The target is a phage head-tail joining protein: MAGGRLSDRIRVQRMVREGSTITGWADLELTPGVPLVLWADMNETPGGDTTVGGRQEAARQATIRLRATMPAYQVEASDRIVARGAVWKIRGAPAQSEARADVLVIACEEWVQPPDFGD

The starting design is a helical minibinder of 87 residues: SEEDEEEGYNLADFTDEQKRSLLKTLIRLLKKAIRRAKASGYSAAAVRLVRKHQRLALRFLRRVGRSNPALYRRLKALYDREMRKAQ

Modelled complex:
Amino acid sequence: MAGGRLSDRIRVQRMVREGSTITGWADLELTPGVPLVLWADMNETPGGDTTVGGRQEAARQATIRLRATMPAYQVEASDRIVARGAVWKIRGAPAQSEARADVLVIACEEWVQPPDFGD
Amino acid sequence: SEEDEEEGYNLADFTDEQKRSLLKTLIRLLKKAIRRAKASGYSAAAVRLVRKHQRLALRFLRRVGRSNPALYRRLKALYDREMRKAQ
């Protein structure tokens, strides 16, 4: 449960704009000059067919659970998560858990080739 | 502290300017929750989120006021002004 063991450190990245043009991704800060540090319970969902040596690969899917705090509420659906050595696309808006109002749930999917901007 | 763990940040480590910036973030999140509630026709779930964000902002202000009443007064005035604009 997210309230128990929060063993995954995640980072949140947000698109950087110059005018109307997206130029890259940057780590979201709690407030200017202070890193946003989130500890979460990350649970990868068995749902892809993972065959060693096979060609059936699905992007990993995961559910991230964290305490519903102000730092966590800053995460938006258009953000991406960096965790467990991968970049994860957020699927849908982060939502409070139906069972626990003090838990925020983020569904995400591994972004196998995450875009880089600027060349 | 236990409050820092519950809130997800360590208030004592921040400068007055950083505390002001945090309040602005809390206000932005609250205004967003209010807009979403209006868009939903004030669904029960959306109203609960507004109340949650209001509690987060007011609890932040109370924590500031425990150690720095002068800063509390300035930040509370900012909060009150911004919430009037949102209504």

The site centres on the target's Met70, Pro71, Tyr73 and Gln74, flanked by loops carrying Leu30, Thr31, Val34 and Ala68. The binder meets it with a loop bearing Tyr9 and Phe14, and with helices 2 and 3. Every structure and binding outcome we will see comes from computation, and none has been measured. Each mutant is built on, and compared with, the best design so far, which we call the incumbent.

## Mutant 1

Glu6→Asn, Glu7→Tyr and Gln18→Asn together are predicted to be strongly deleterious. The binder's two helix 1 glutamates only graze the target around Thr69, and Gln18 on helix 2 skims the Thr31 loop. The mutant cannot be placed reliably on the target, so we have no new contacts to interpret.

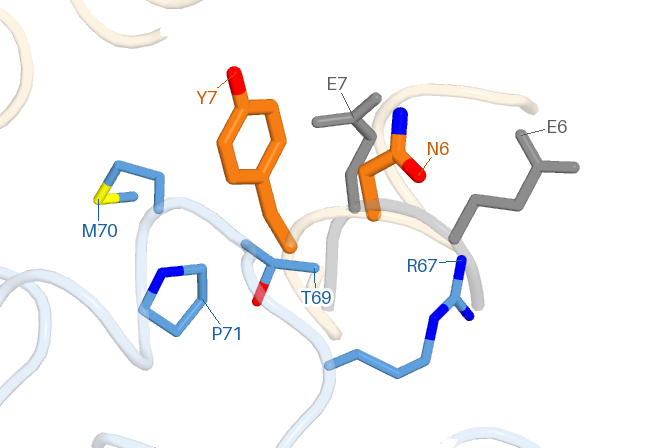
Glu7→Tyr and Glu6→Asn with target Arg67, Thr69, Met70 and Pro71, showing old side chains in gray, new ones in orange and target residues in blue. Dashes in these pictures mark polar contacts in a single prediction; the description keeps to bonds found in a majority of the models.

## Mutant 2

Glu7→Ile, Leu26→Ala and Leu49→Ile leave predicted binding about the same. Position 7 stays peripheral, the smaller Ala26 on helix 2 still meets target Met70, and Ile49 on helix 3 loosens the contact with target Gln96. The starting design remains the incumbent.

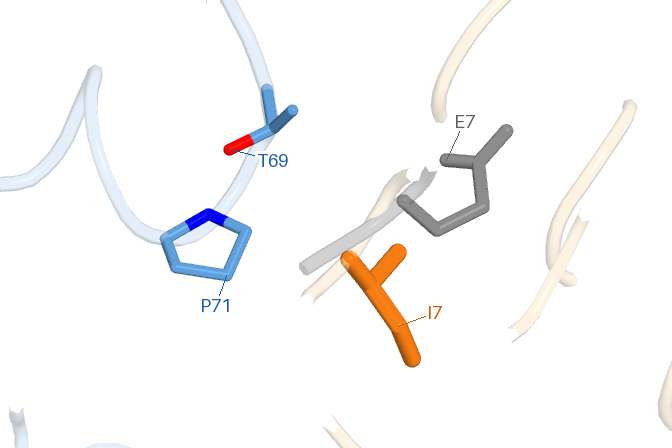
Glu7→Ile with target Thr69 and Pro71.

## Mutant 3

With Tyr9→Leu, His53→Leu and Leu56→Val, predicted binding is much weaker. Leu9 keeps the target's Met70 and Pro71 but no longer reaches Leu30. On helix 3, Leu53 stays against target Tyr73, while Val56 trades that ring for Met70. Smaller aliphatic side chains may cover these surfaces less well, though we cannot single out one.

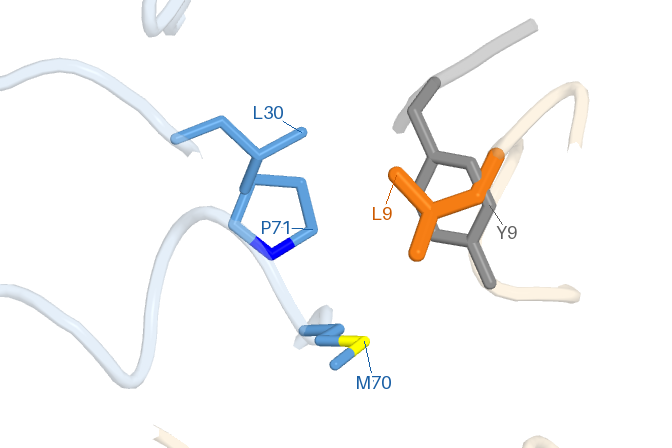
Tyr9→Leu with target Leu30, Met70 and Pro71.

## Mutant 4

Leu29→Tyr, on helix 2, is predicted to be strongly deleterious. The leucine rests on target Tyr73 and Gln74. The tyrosine leaves Tyr73 and hydrogen-bonds to Glu76 and the Gln74 backbone. Perhaps the ring is too bulky to sit where leucine does, and exposed hydrogen bonds, which compete with water, are poor compensation.

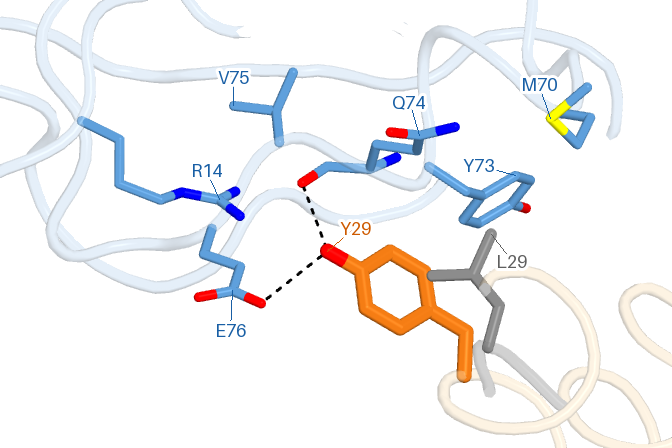
Leu29→Tyr with target residues including Tyr73, Gln74 and Glu76.

## Mutant 5

Predicted binding is weaker with Gln18→Ile. Where glutamine brushes target Thr31, Pro32 and Val34, isoleucine settles against Val34. Other contacts form, but the binder's Phe14 loses target Leu30, so the branched side chain may disturb neighbouring packing.

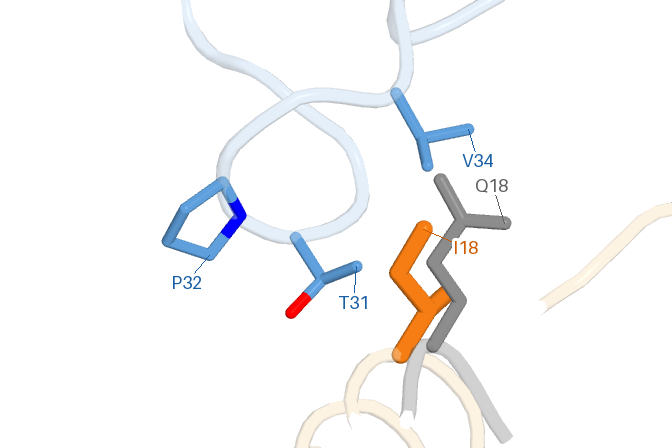
Gln18→Ile with target Thr31, Pro32 and Val34.

## Mutant 6

Glu7→Ile on its own is predicted to be deleterious. Both side chains only graze target Met70 and Pro71, so the contacts explain little. Mutant 2 carried this substitution at no net cost, which suggests that its other changes offset it.

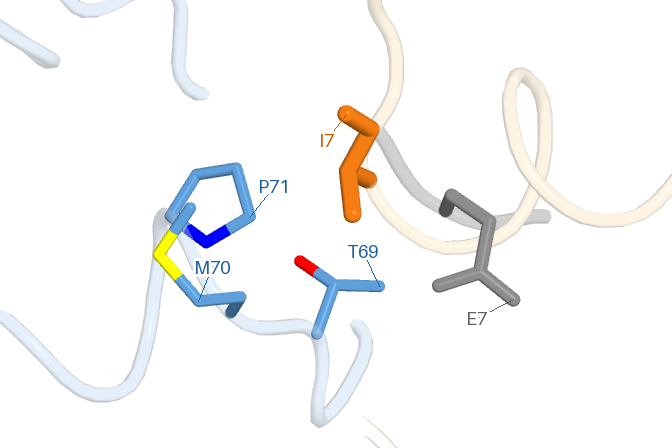
Glu7→Ile with target Thr69, Met70 and Pro71.

## Mutant 7

Gln18→Ser, Ser21→Gly and Leu22→Ile, all on helix 2, make predicted binding much weaker. Ser18 meets target Thr31, but Gly21 loses the hydrogen bond to it. Leu22 lies across target Leu30, Thr31 and Met70, whereas Ile22 retains only a glancing contact with Met70. These losses plausibly add up, and glycine may also destabilise the helix.

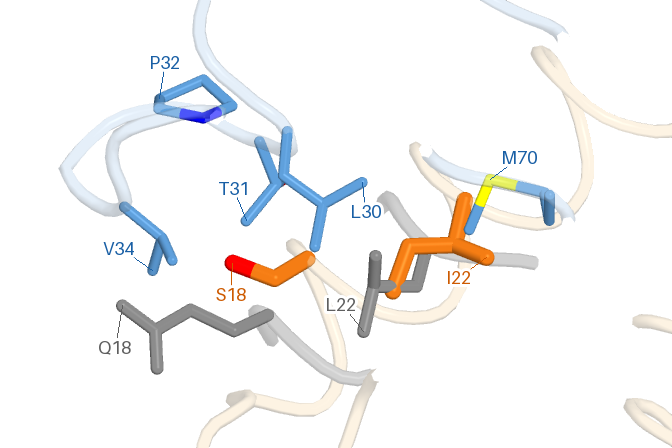
Gln18→Ser and Leu22→Ile with target Leu30, Thr31, Pro32, Val34 and Met70.

## Mutant 8

Gln18→Leu is predicted to be neutral, and the incumbent stands. Like isoleucine, leucine rests on target Val34, but this time the binder's Phe14 keeps Leu30. Side-chain shape seems to matter here, while extra hydrophobic contact alone brings no evident gain.

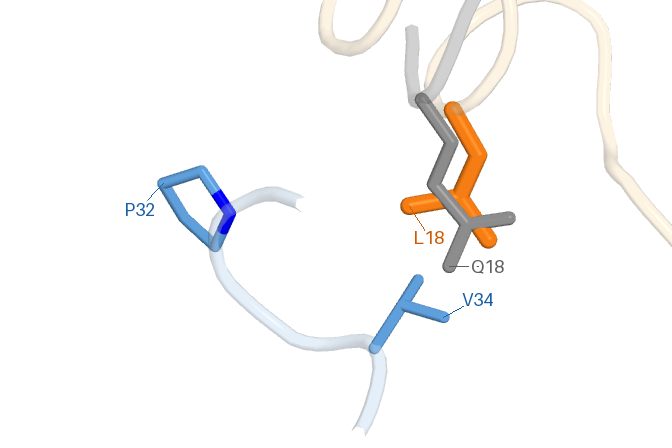
Gln18→Leu with target Pro32 and Val34.

## Mutant 9

Gly8→Tyr, in the binder's loop, weakens predicted binding. Glycine sits just within reach of target Pro71, and tyrosine finds no lasting partner. The loop may depend on backbone angles that glycine adopts most easily.

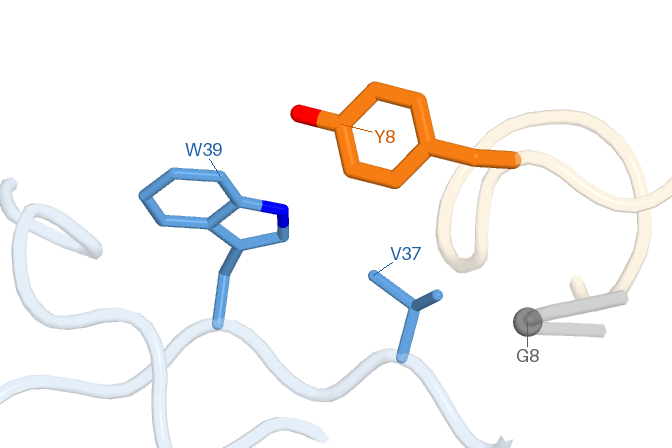
Gly8→Tyr with target Val37 and Trp39, the old binder laid onto the new pose.

## Mutant 10

His53→Phe is predicted to be deleterious. Either ring lies against target Tyr73, but with phenylalanine the binder's Leu56 loses its contact there. The mutant also sheds a like-charge approach between binder Arg28 and target Arg14, yet still fares worse. Histidine may simply fit better alongside Leu56.

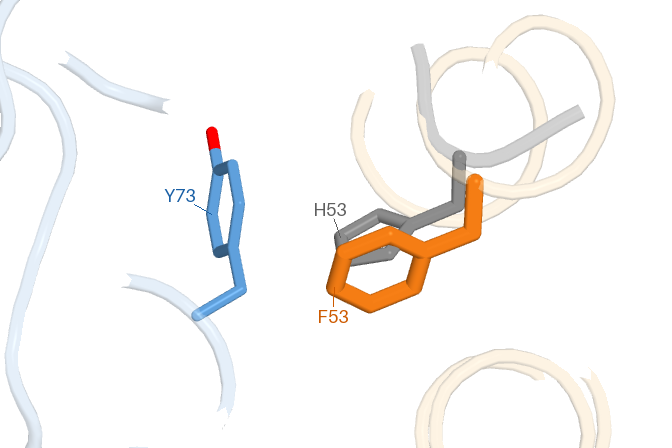
His53→Phe with target Tyr73.

## Mutant 11

Glu7→Asp, Tyr9→Phe and Glu17→Ala together are predicted to be beneficial, and this mutant becomes the incumbent. Asp7 keeps the charge and light contacts of glutamate. Phe9 holds target Met70 and Pro71, though not Leu30 in this model, and position 17 on helix 2 stays clear of the target. The binder's Leu29 gains Met70, and its Arg28 moves away from target Arg14. Both shifts also occur in mutant 10, so they cannot fully explain the gain, and no single substitution can take the credit.

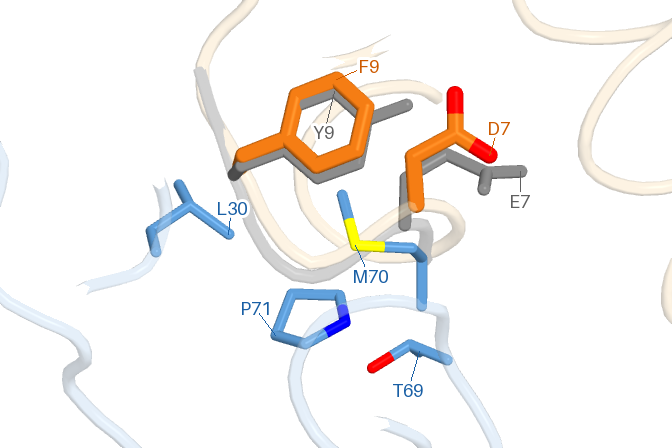
Tyr9→Phe and Glu7→Asp with target Leu30, Thr69, Met70 and Pro71.

## Mutant 12

For Glu6→Lys, Ser21→Arg and Leu29→Ile, predicted binding is much weaker than the incumbent's. Lys6 brings a positive charge near target Arg67, while Arg21 lies along Thr31 and Pro32 and bonds to Thr31 through its backbone. Ile29 keeps target Gln74 but gives up Met70 and Tyr73, and the Arg28 approach to target Arg14 returns. Lost packing and charge repulsion may both contribute.

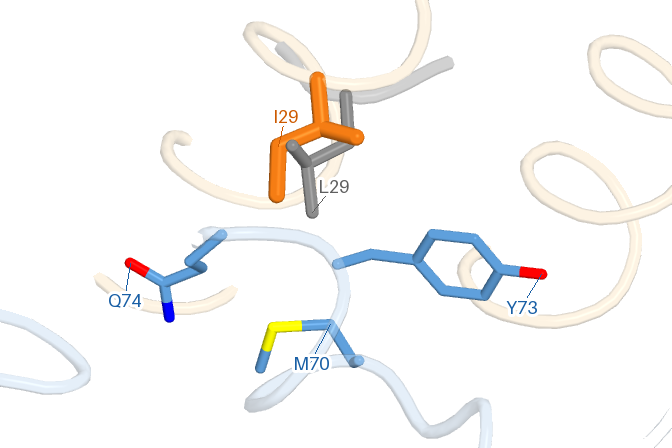
Leu29→Ile with target Met70, Tyr73 and Gln74.

## Mutant 13

Glu5→Ser, Glu6→Phe and Leu49→Phe are predicted to be strongly deleterious. Phe49 sits more firmly on target Tyr73 and Gln96 than leucine does, but positions 5 and 6 lose their faint contact with target Arg67. The binder's Lys52 also loses its hydrogen bond to the target's Ala68 backbone, and Leu29 leaves Met70. The new contacts may come at the expense of more useful ones.

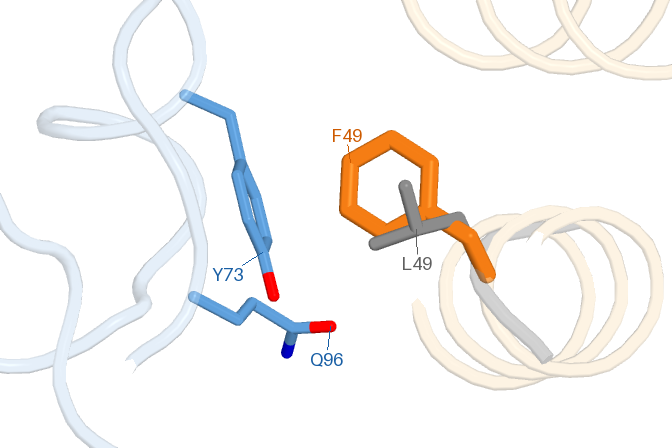
Leu49→Phe with target Tyr73 and Gln96.

## Mutant 14

Predicted binding is much weaker with Glu5→Asp, Glu6→Lys and Leu22→Lys. No dependable bound arrangement emerges, so we can only reason from the incumbent. There, Leu22 rests on target Leu30 and Thr31, an unpromising place for a charge, and Glu6 lies near the positive target Arg67.

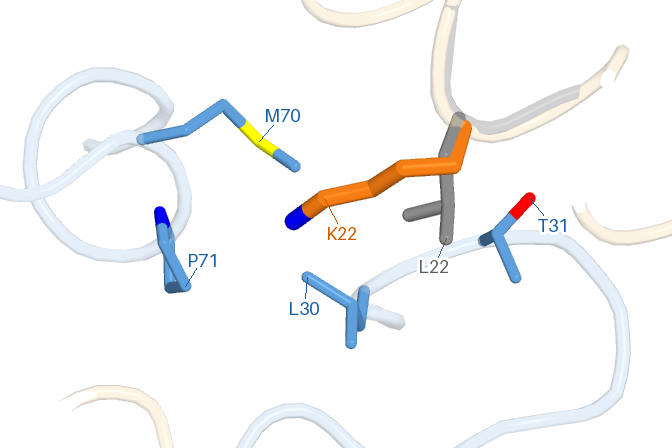
Leu22→Lys with target Leu30, Thr31, Met70 and Pro71, the mutant laid onto the earlier design's pose.

## Mutant 15

The combination of Arg28→Met, Leu29→Ala and Lys52→Gln is predicted to be neutral, and is not carried forward. Met28 makes no lasting contact, Ala29 only brushes target Gln74, and Gln52 keeps Tyr73 but drops the Ala68 hydrogen bond. Closer contacts from binder Ser21 to target Thr31 and from Leu22 to Met70 may compensate. Leu29 is thus dispensable in at least this context.

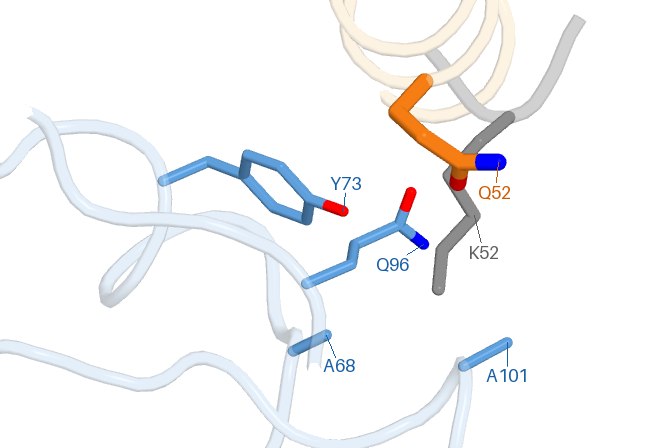
Lys52→Gln with target Ala68, Tyr73, Gln96 and Ala101.

## Mutant 16

Leu49→Lys gives weaker predicted binding. Leucine lightly touches target Tyr73 and Gln96, and lysine only Gln96. The binder's nearby Lys52 switches its hydrogen bond from the target's Ala68 backbone to Tyr73, perhaps nudged by the added positive charge.

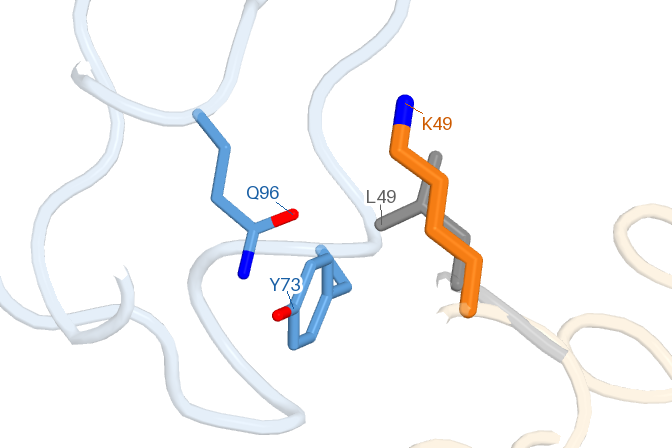
Leu49→Lys with target Tyr73 and Gln96.

## Mutant 17

Lys52→Arg is predicted to be beneficial, giving us a new incumbent. Arginine keeps lysine's hydrogen bond to the target's Ala68 backbone and its contact with Tyr73. It adds a hydrogen bond to Tyr73 and lies against Ala68 and Asp102, while binder Thr25 gains target Met70. The broad guanidinium group can probably serve several partners at once, with a charge that suits the nearby aspartate.

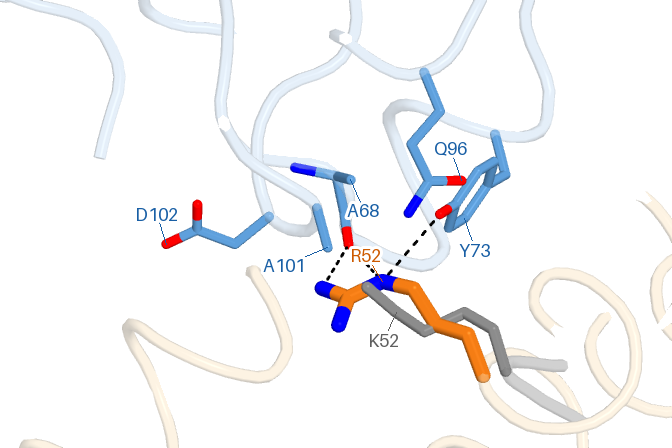
Lys52→Arg with target residues including Ala68, Tyr73 and Asp102.

## Mutant 18

With Arg52→Tyr, predicted binding is weaker, so arginine stays. Tyrosine preserves the Ala68 backbone bond and rests on target Ala68 and Tyr73. It loses Asp102 and the hydrogen bond to Tyr73, and binder Leu56 also leaves that ring. Bulk and the backbone bond apparently do not replace arginine's charge and reach.

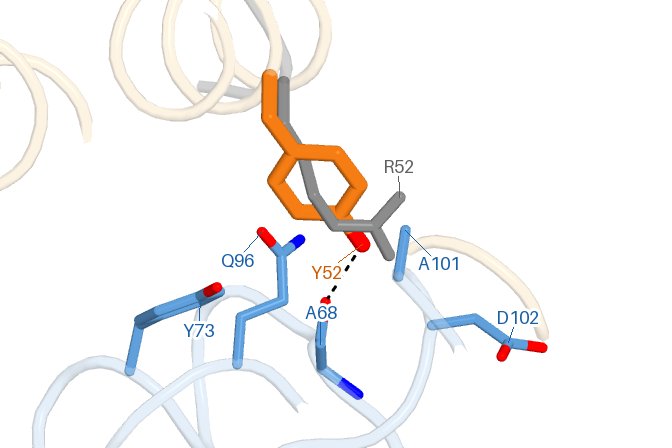
Arg52→Tyr with target residues including Ala68, Tyr73 and Asp102.

## What this target wants

The best design overall is mutant 17, which carries Glu7→Asp, Tyr9→Phe, Glu17→Ala and Lys52→Arg. Its interface is modelled with confidence, and its predicted binding is much stronger than the starting design's.

Its sequence is: SEEDEEDGFNLADFTDAQKRSLLKTLIRLLKKAIRRAKASGYSAAAVRLVRRHQRLALRFLRRVGRSNPALYRRLKALYDREMRKAQ

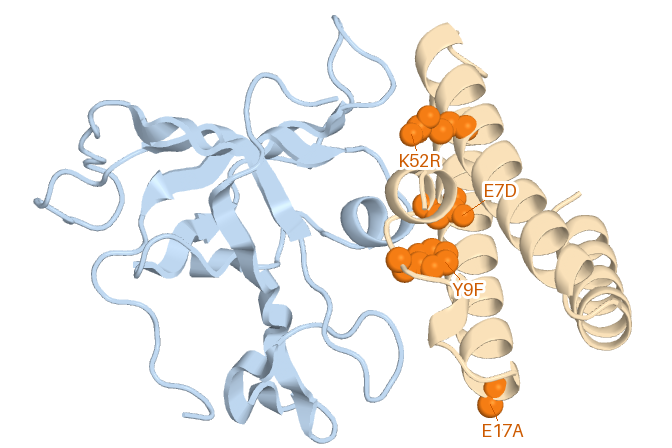
The whole final complex, with the target in pale blue, the binder in pale orange and side chains that differ from the start as orange spheres.

The predictions favor a largely nonpolar cover for the target's Leu30, Val34, Met70 and Pro71. The binder supplies it with aromatic rings at 9 and 14 and with Leu22, Thr25, Leu26 and Leu29, while Ser21 hydrogen-bonds to target Thr31. Alanine is tolerated at 26 or 29, though only tested alongside other changes.

Around target Tyr73, they favor leucine at 49 and 56, histidine at 53 and, most clearly, arginine at 52, which links that ring to the target's Ala68 backbone and Asp102. At the edge, they favor an acidic residue at 7, glycine at 8 and glutamine or leucine at 18.

The single substitutions argue against tyrosine at 8, 29 or 52, phenylalanine at 53, isoleucine at 7 or 18, and lysine at 49. Replacing Glu6 or Leu22 also looks risky, although that evidence comes only from combined changes. Throughout, a new contact is no guarantee of stronger predicted binding, especially when it displaces an existing one.